Target, an ArsR family transcriptional regulator from Halorussus: MSRDPPHDADGDAPSVERTLRVLAADRRRETLSFLFDYDGDAVAVEELAEEVADGDATERTYQSLHHAHLPKLDDAGIVSYERRDERVSLAGDQSRVEELLAAADTVSN

Starting binder, a nanobody (VHH): DVQLQESGGGSVQAGGSLTLSCTASGLNVGTTAMGWYRQAPGKERELIATIVTGGLIYYKDSVQGRFIITRDNTGDNTKSTVTLQMNRLKPEDTAVYYCNTFDVNLDEDTWGQGTRVTVSS

Here is the predicted structure of the unmutated complex.
Amino acid sequence: MSRDPPHDADGDAPSVERTLRVLAADRRRETLSFLFDYDGDAVAVEELAEEVADGDATERTYQSLHHAHLPKLDDAGIVSYERRDERVSLAGDQSRVEELLAAADTVSN
Amino acid sequence: DVQLQESGGGSVQAGGSLTLSCTASGLNVGTTAMGWYRQAPGKERELIATIVTGGLIYYKDSVQGRFIITRDNTGDNTKSTVTLQMNRLKPEDTAVYYCNTFDVNLDEDTWGQGTRVTVSS
Repeated sequence: MSRDPPHDADGDAPSVERTLRVLAADRRRETLSFLFDYDGDAVAVEELAEEVADGDATERTYQSLHHAHLPKLDDAGIVSYERRDERVSLAGDQSRVEELLAAADTVSN
Repeated sequence: DVQLQESGGGSVQAGGSLTLSCTASGLNVGTTAMGWYRQAPGKERELIATIVTGGLIYYKDSVQGRFIITRDNTGDNTKSTVTLQMNRLKPEDTAVYYCNTFDVNLDEDTWGQGTRVTVSS
């Protein structure tokens, strides 16, 4: 609910459990991987959908991002989703989310 | 509805090993994360390890390197078994261990009944 200070995010990062639950969906991980590599401020959701669509129709990917995944990422404080403008960016410093994504193989085979 | 069957657990001396097993049915393998939590007496339940689709694995720092989670999906994507191999057990690992499933599309949990693990010093 409160996103008050981005500065407090470094000291009051969302619980690891909550973050892992958000990251459990493949589409959300793909979205975040794209955003971490994106060199602009925000990306249009249509462009994001084109980049993460997997041989499937871009329109279906756009609908799932717009209606489900981006709202969940925004509610978790990981992205800032401007629904009216259909633009999305990382919400401040997400280095801990990036570390969790990078650690996928640290303890597996 | 998701149904869970937990097994394993029991008592062991410090330094020993135990294996917990949890078979979940009635789930969607592609949208369901599975993991283990534990609750020691007088403490809050805490996440120990989780494994999701795509192979993302997390361990709590206090068990990293000692516990190994693995997952085997069977059936027509409606069953999954998760195993927690617990090595070099310490008295502070004494707790009730719970299997958990979490469906990422439904935001719904299912919890096992709990499996008691006691580690004697």

The site is mostly helical and centres on target Val16 to Arg29. Binder Thr50, Val52 and Tyr58 in CDR2 cover the target's nonpolar Val16, Leu20 and Ala24, while framework Tyr37 and Leu47 meet target Glu17. Binder Tyr37, Asn100, Phe102 and Asp109 surround target Arg21, and binder Asp107 pairs with target Lys72. Numbering is sequential along each chain and follows no antibody scheme. All structures and binding effects here are computed, and none is measured.

Design 1 is p.Gly54Pro in CDR2, where the glycine grazes target Asp26 and Arg29. Annotation: predicted to be a worse binder than the starting sequence, which remains the parent. Pro54 only brushes target Val107, and binder Thr53 loses its backbone hydrogen bond to target Arg29. Proline may restrict the backbone in a way this loop accommodates poorly.

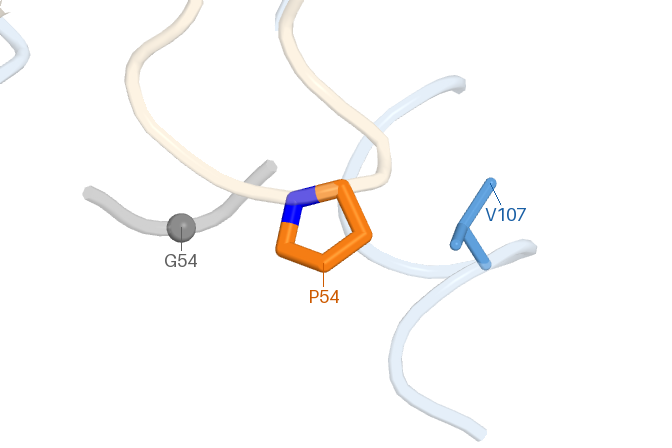
Position 54 in p.Gly54Pro near target Val107, with the old residue gray, the new one orange and target residues blue. Throughout, dashed lines are the polar contacts of just the one model drawn; the text goes by what most predictions agree on, which may be fewer bonds.

Design 2 combines p.Val104Thr and p.Asn105Phe in CDR3. Val104 rests on target Ala24 and Ala25 and makes a backbone hydrogen bond to target Arg28; Asn105 has no stable contact. The variant is predicted to bind the target better and becomes the parent sequence. Thr104 keeps the packing and hydrogen-bonds to target Arg28 and the backbone of target Arg21, while Phe105 grazes Arg28. A hydroxyl on a valine-sized side chain plausibly suits this partly polar spot, but neither mutation is tested alone.

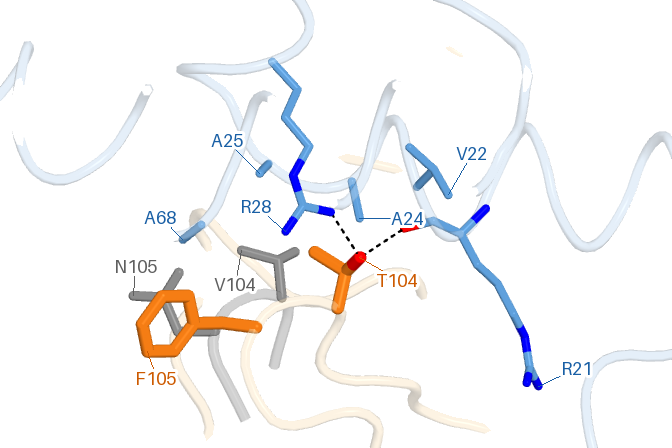
Mutations p.Val104Thr and p.Asn105Phe with target Arg21, Ala24, Ala25, Arg28 and Ala68.

Design 3 is p.Ala33Phe in CDR1, where the alanine only just reaches target Ala24. The mutation boosts predicted affinity and is carried forward. The pose shifts, Phe33 lies against target Leu20 and Arg21, and binder Thr53 gains hydrogen bonds to target Asp26 and Arg29. The ring probably fills space that alanine leaves empty, outweighing losses that include the bond from binder Thr104 to target Arg21.

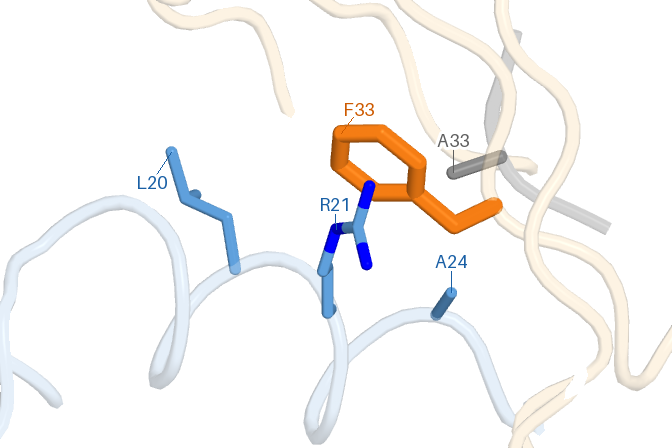
Mutation p.Ala33Phe with target Leu20, Arg21 and Ala24.

Design 4 pairs p.Thr31Asp in CDR1 with p.Val52Gly in CDR2. Thr31 skims target Ala24 and Ala25, and Val52 sits against target Ala24 and Arg29. Predicted affinity shows a large decline from the parent sequence, and both are dropped. No reliable pose emerges, so new contacts cannot be read. Removing valine's packing or placing a charge beside nonpolar residues could each be responsible.

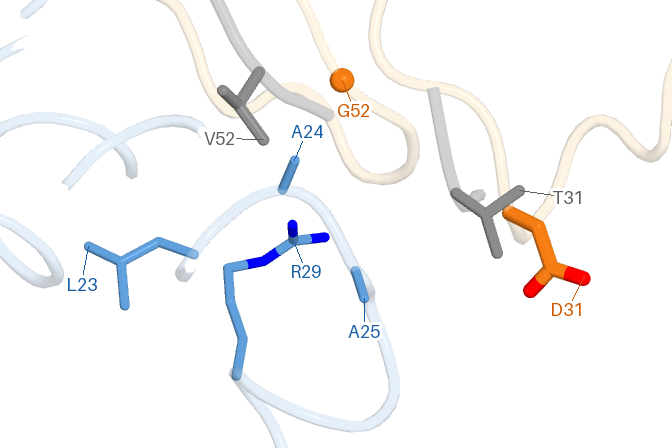
Mutations p.Val52Gly and p.Thr31Asp with target Leu23, Ala24, Ala25 and Arg29.

Design 5 is p.Leu56Ala in CDR2, where the leucine lightly touches target Leu20, Leu23, Arg29, Leu100, Leu101 and Ala104. The mutation leaves predicted affinity about the same, and the parent sequence stays. Ala56 settles on target Ala104, while binder Thr53 loses its hydrogen bonds to target Asp26 and Arg29. Neither those bonds nor leucine's loose contacts appear essential here.

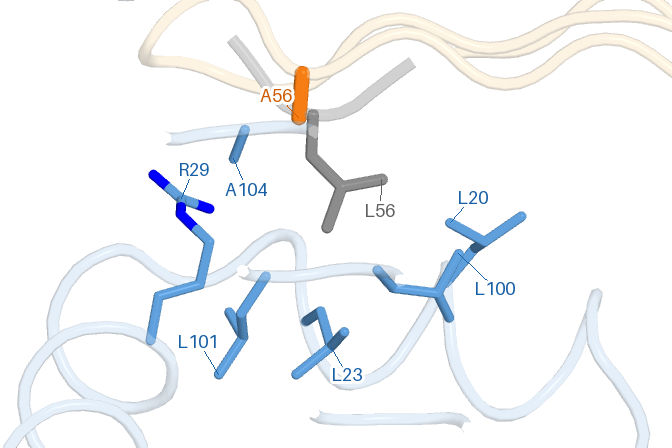
Mutation p.Leu56Ala with target Leu20, Leu23, Arg29, Leu100, Leu101 and Ala104.

Design 6 is p.Gly30Lys in CDR1, where the glycine shares a backbone-to-backbone hydrogen bond with target Asp26. Annotation: expected to be a better binder, and adopted as the parent sequence. Lys30 keeps the bond and adds packing against Asp26, and binder Leu56 gains contact with target Ala104. The added surface probably helps, as may a positive charge near an acidic residue, although no salt bridge appears. Binder Thr53 again loses its bonds to target Asp26 and Arg29, retaining a backbone bond to the latter.

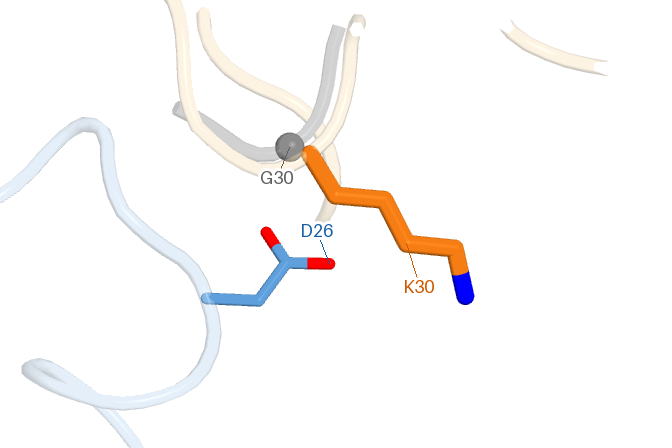
Mutation p.Gly30Lys with target Asp26.

Design 7 is p.Gly54Ala, at a glycine now grazing target Arg29 and Ser108. The variant is predicted to bind about equally and is not retained. Ala54 has no steady contact, binder Leu56 moves from target Ala104 to Leu100, and the backbone bond from binder Thr53 to target Arg29 disappears. Loss of that bond is therefore unlikely to explain the earlier proline result by itself.

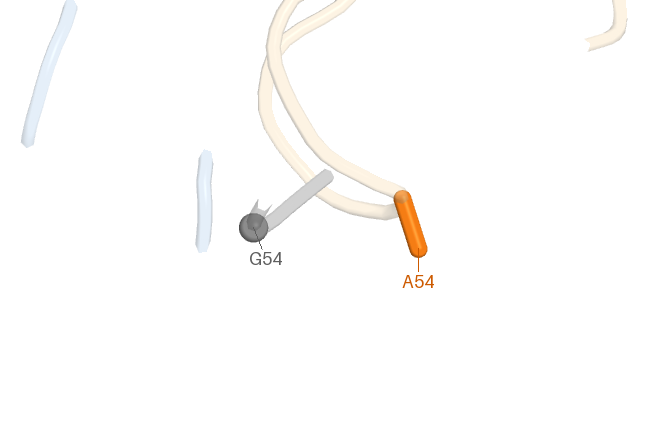
Mutation p.Gly54Ala, with no target residue near enough to draw.

Design 8 joins p.Gly54Pro to p.Asp109Ser. Gly54 skims target Arg29 and Ser108, and Asp109 in CDR3 forms a salt bridge with target Arg21. Logged outcome: modelled binding is looser than for the parent sequence, so neither is kept. Both new residues lack stable contacts, and binder Phe105 loses a backbone hydrogen bond that it makes to target Lys72 in the parent. Losing the charge pair is a plausible cost, but proline was already unfavorable alone, leaving the share of Ser109 uncertain.

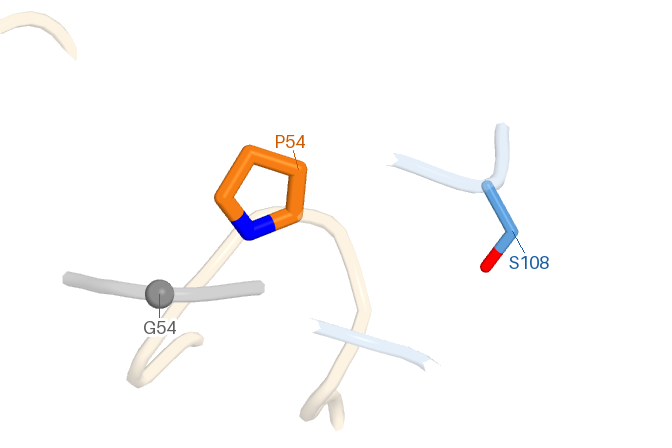
Mutation p.Gly54Pro with target Ser108.

Design 9 carries p.Gly55Arg and p.Thr104Gly. Gly55 in CDR2 brushes target Ala104, Val107 and Ser108, and Thr104 makes a backbone hydrogen bond to target Arg28. Affinity annotation: a steep predicted decline, and the parent sequence stands. Arg55 makes only glancing contacts, including one with target Asp105, and Gly104 keeps the backbone bond. Farther off, binder Lys30 releases target Asp26 and binder Phe33 leaves target Arg21. A more flexible CDR3 or a bulky charge in CDR2 might unsettle CDR1.

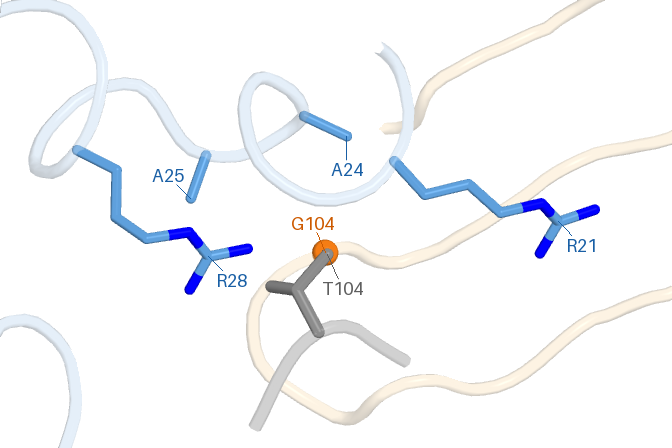
Mutation p.Thr104Gly with target Arg21, Ala24, Ala25 and Arg28.

Design 10 is p.Phe33Tyr, at a ring that now covers target Leu20, Arg21 and Ala24. The mutation compromises predicted affinity and is set aside. Tyr33 covers the same residues, but binder Lys30 loses target Asp26 and binder Phe105 comes off target Ala68. The extra hydroxyl may be hard to house against this largely nonpolar surface, forcing adjustments elsewhere.

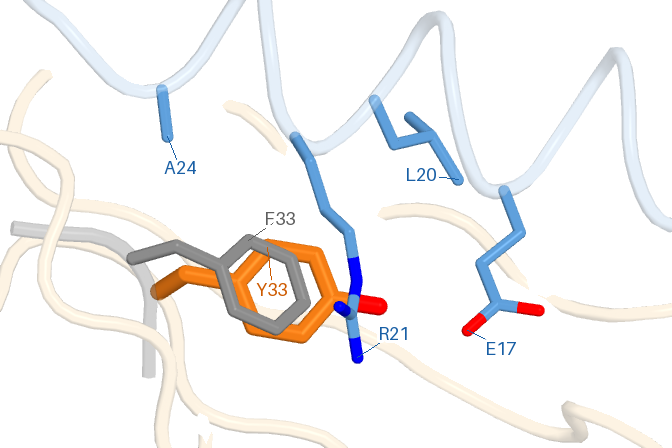
Mutation p.Phe33Tyr with target Glu17, Leu20, Arg21 and Ala24.

Design 11 combines p.Thr31Asn, p.Thr53Gly and p.Gly55Leu. Thr31 grazes target Ala24 and Ala25, Thr53 has its backbone bond to target Arg29, and Gly55 skims target Ala104, Val107 and Ser108. Annotation: predicted to be a better binder, so all three enter the parent sequence. Their target contacts are light: Asn31 with Ala24, Ala25 and His69, Gly53 with Arg29, and Leu55 with Ala103, Ala104 and Asp105. Binder Leu56 gains packing against target Leu100. CDR2 may seat more comfortably, but the contacts single out no mutation as the cause.

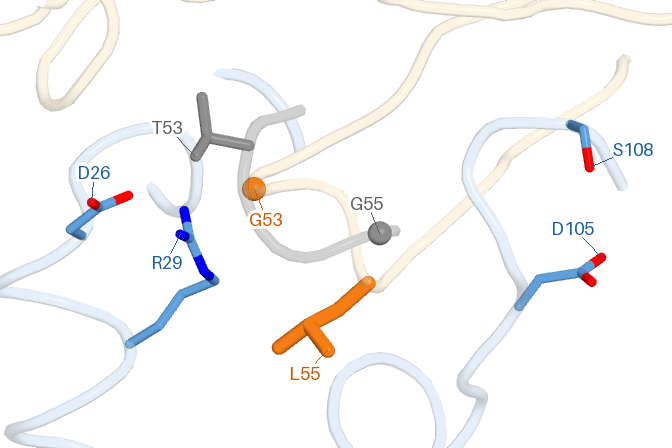
Mutations p.Gly55Leu and p.Thr53Gly with target Asp26, Arg29, Asp105 and Ser108.

Design 12 is p.Thr104Ile, at the threonine with a backbone bond to target Arg28. The variant is expected to bind far worse and is discarded. Ile104 keeps the bond and adds packing against target Ala24, Ala25 and Arg28, yet binder Lys30 loses target Asp26 and binder Phe33 loses target Ala24. The larger side chain may crowd a stretch of the target that CDR1 also uses, so a local gain in contact costs more elsewhere.

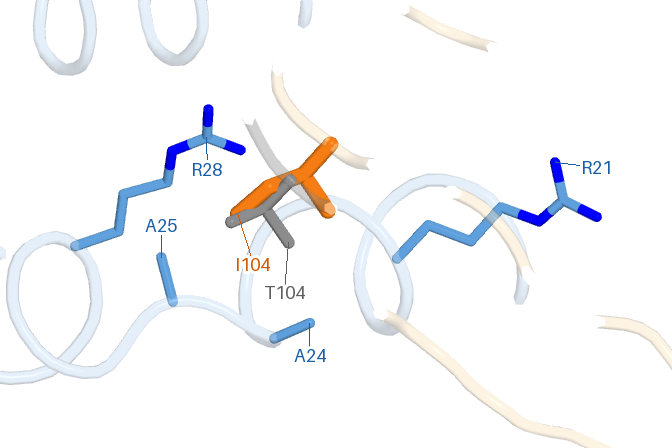
Mutation p.Thr104Ile with target Arg21, Ala24, Ala25 and Arg28.

Design 13 pairs p.Asn31Phe with p.Gly54Ile. Asn31 brushes target Ala24, Ala25 and His69, and Gly54 now has no lasting contact. Logged outcome: computed binding is much looser than for the parent sequence, which is kept. Neither new side chain engages the target. Binder Thr32 gains a hydrogen bond to the backbone of target Ala24, but binder Lys30 and Val52 lose target Asp26 and Arg29, respectively. The added bulk may distort the loops while offering no packing of its own.

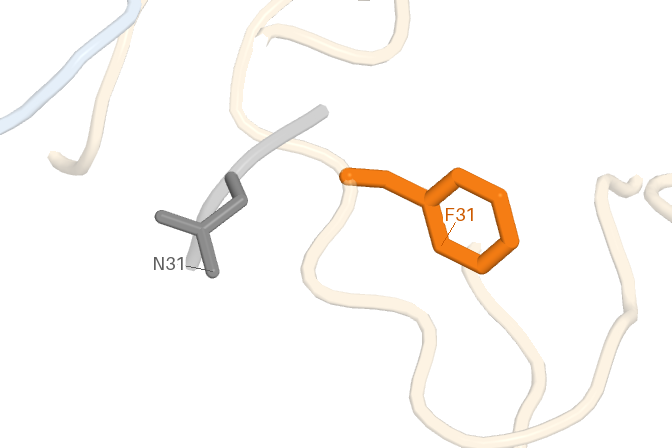
Mutation p.Asn31Phe, with no target residue within drawing range.

Design 14 is p.Tyr58Ser in CDR2, where the tyrosine lies across target Val16 and Leu20. The mutation severely compromises predicted affinity and is dropped. Ser58 scarcely reaches either residue, the pose shifts, and CDR1 loses contacts with target Asp26 and Ala24. Serine is probably too small and polar to cover this hydrophobic end of the site.

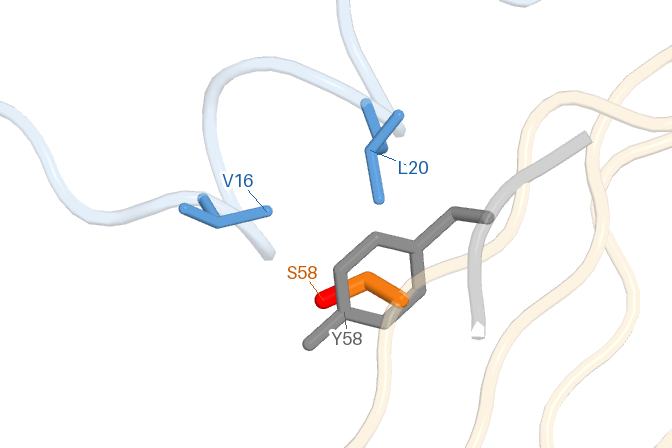
Mutation p.Tyr58Ser with target Val16 and Leu20.

Design 15 carries p.Gly54Lys, p.Leu55Tyr and p.Leu56Tyr. Gly54 has no steady partner, Leu55 skims target Ala103 to Asp105, and Leu56 rests on target Leu20 and Leu100. Annotation: predicted to be a far worse binder, and not carried forward. Lys54 finds no partner, Tyr55 leans on target Val107, and Tyr56 keeps the leucine's contacts. The pose shifts and CDR1 again loses contacts with target Asp26 and Ala24, suggesting that the enlarged CDR2 displaces the binder.

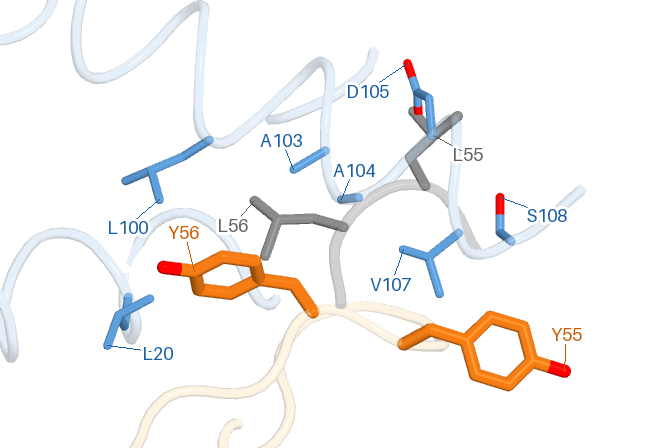
Mutations p.Leu56Tyr and p.Leu55Tyr with target Leu20, Leu100, Ala104 and Val107.

Design 16 combines p.Gly53Arg, p.Gly54Ala and p.Leu56Ile. Gly53 grazes target Arg29, Gly54 has no stable contact, and Leu56 sits against target Leu20 and Leu100. Predicted affinity falls far below that of the parent sequence, which stays. Arg53 forms a salt bridge with target Asp26 and Ile56 moves to target Ala104. In the shifted pose, binder Lys30 loses Asp26 and binder Phe33 loses target Ala24. Arginine may compete with Lys30 for the aspartate, though the change at position 56 could also contribute.

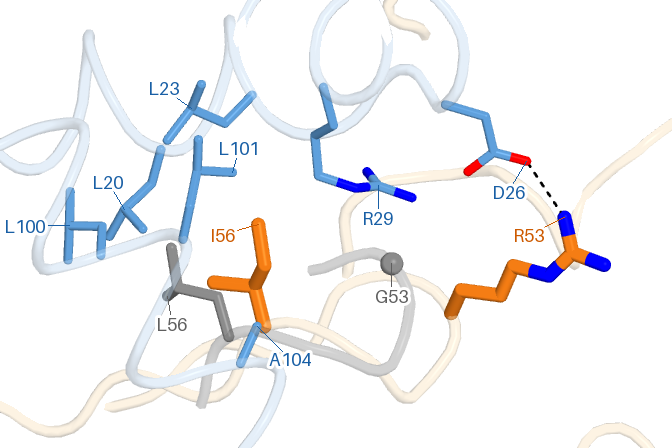
Mutations p.Leu56Ile and p.Gly53Arg with target Leu20, Asp26, Arg29, Leu100 and Ala104.

Design 17 restores two starting residues through p.Phe33Ala and p.Leu55Gly. Phe33 covers target Leu20, Arg21 and Ala24, and Leu55 brushes target Ala103 to Asp105. The variant is modelled to bind worse and is not kept. Ala33 only grazes target Ala24 and Gly55 has no steady contact. Gains elsewhere, such as a backbone bond from binder Gly53 to target Arg29, do not compensate. Given design 3, the missing ring probably accounts for at least part of the decline.

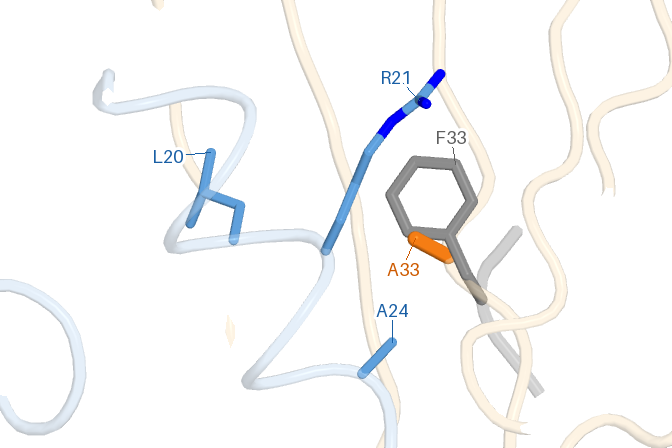
Mutation p.Phe33Ala with target Leu20, Arg21 and Ala24.

Design 18 is p.Phe33Thr, replacing the same ring over target Leu20, Arg21 and Ala24. Logged outcome: predicted binding is far looser, and the parent sequence is unchanged. Thr33 holds only Ala24, the pose shifts, and binder Lys30 and Phe105 leave target Asp26 and Ala68, respectively. Threonine presumably cannot span the patch, and its polar, branched shape may fit less easily than alanine.

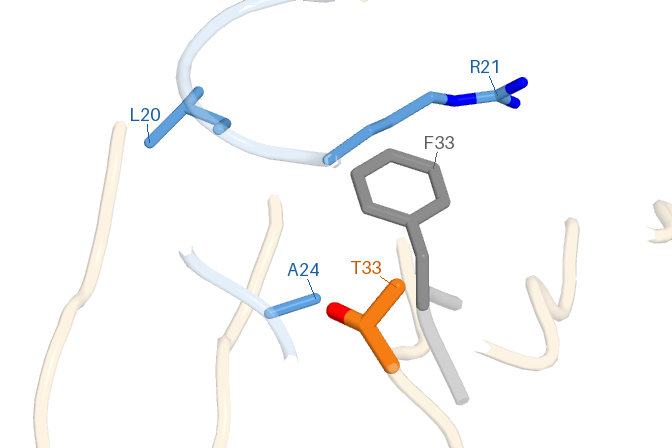
Mutation p.Phe33Thr with target Leu20, Arg21 and Ala24.

Design 19 carries p.Lys30Arg, p.Gly54Tyr and p.Tyr58Leu. Lys30 holds target Asp26 by packing and a backbone bond, Gly54 has no steady partner, and Tyr58 covers target Val16 and Leu20. Affinity annotation: no clear predicted departure from the parent sequence, which is retained. Arg30 keeps the lysine's contacts and adds salt bridges to target Asp26 and Glu30. Tyr54 stays unengaged, and Leu58 holds target Leu20 alone. The new charge pairs may offset the lost Val16 contact, or each change may matter little.

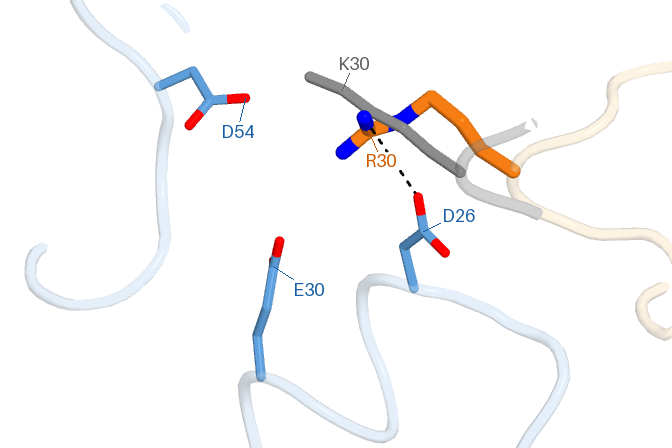
Mutation p.Lys30Arg with target Asp26, Glu30 and Asp54.

The best overall is design 11, which is predicted to bind far better than the start. It carries p.Gly30Lys, p.Thr31Asn, p.Ala33Phe, p.Thr53Gly, p.Gly55Leu, p.Val104Thr and p.Asn105Phe, and its interface is modelled with confidence.

Final sequence: DVQLQESGGGSVQAGGSLTLSCTASGLNVKNTFMGWYRQAPGKERELIATIVGGLLIYYKDSVQGRFIITRDNTGDNTKSTVTLQMNRLKPEDTAVYYCNTFDTFLDEDTWGQGTRVTVSS

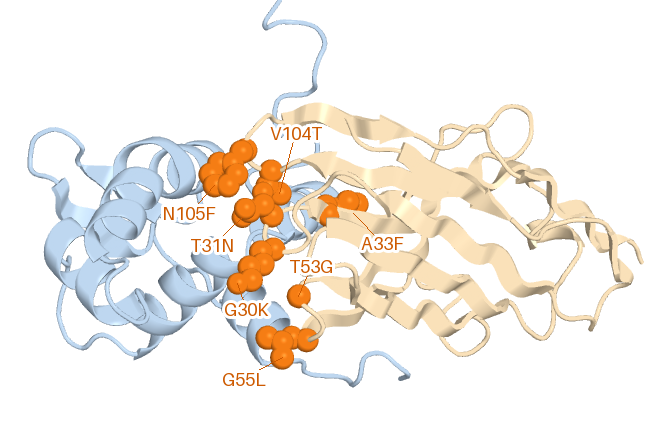
The whole final complex, with the target pale blue, the binder pale orange and side chains that differ from the start as orange spheres.

The predictions favor a binder that covers target Val16, Leu20 and Ala24 with well-fitted hydrophobic side chains. Phenylalanine is preferred at binder position 33 over alanine, threonine and tyrosine. Position 58 favors a large side chain, with tyrosine retained and leucine tolerated in combination. Binder Thr50, Val52 and Leu56 complete the cover, although alanine at 56 is tolerated in an earlier parent.

Around this core, the favored model keeps binder Tyr37 and Leu47 on target Glu17, binder Tyr37, Asn100, Phe102 and Asp109 on target Arg21, and binder Asp107 on target Lys72. It places lysine, or possibly arginine, at binder position 30 against target Asp26. In CDR3, a compact Thr104 bonds to target Arg28, and Phe105 rests on target Ala68 and His69.

The predictions disfavor proline at binder position 54, serine at 58 and isoleucine at 104, along with the tested combinations that strip Val52 or Thr104 to glycine or put arginine at 53 or 55. Most of the large predicted losses coincide with binder Lys30 leaving target Asp26, so a new contact looks worthwhile only when CDR1 stays seated.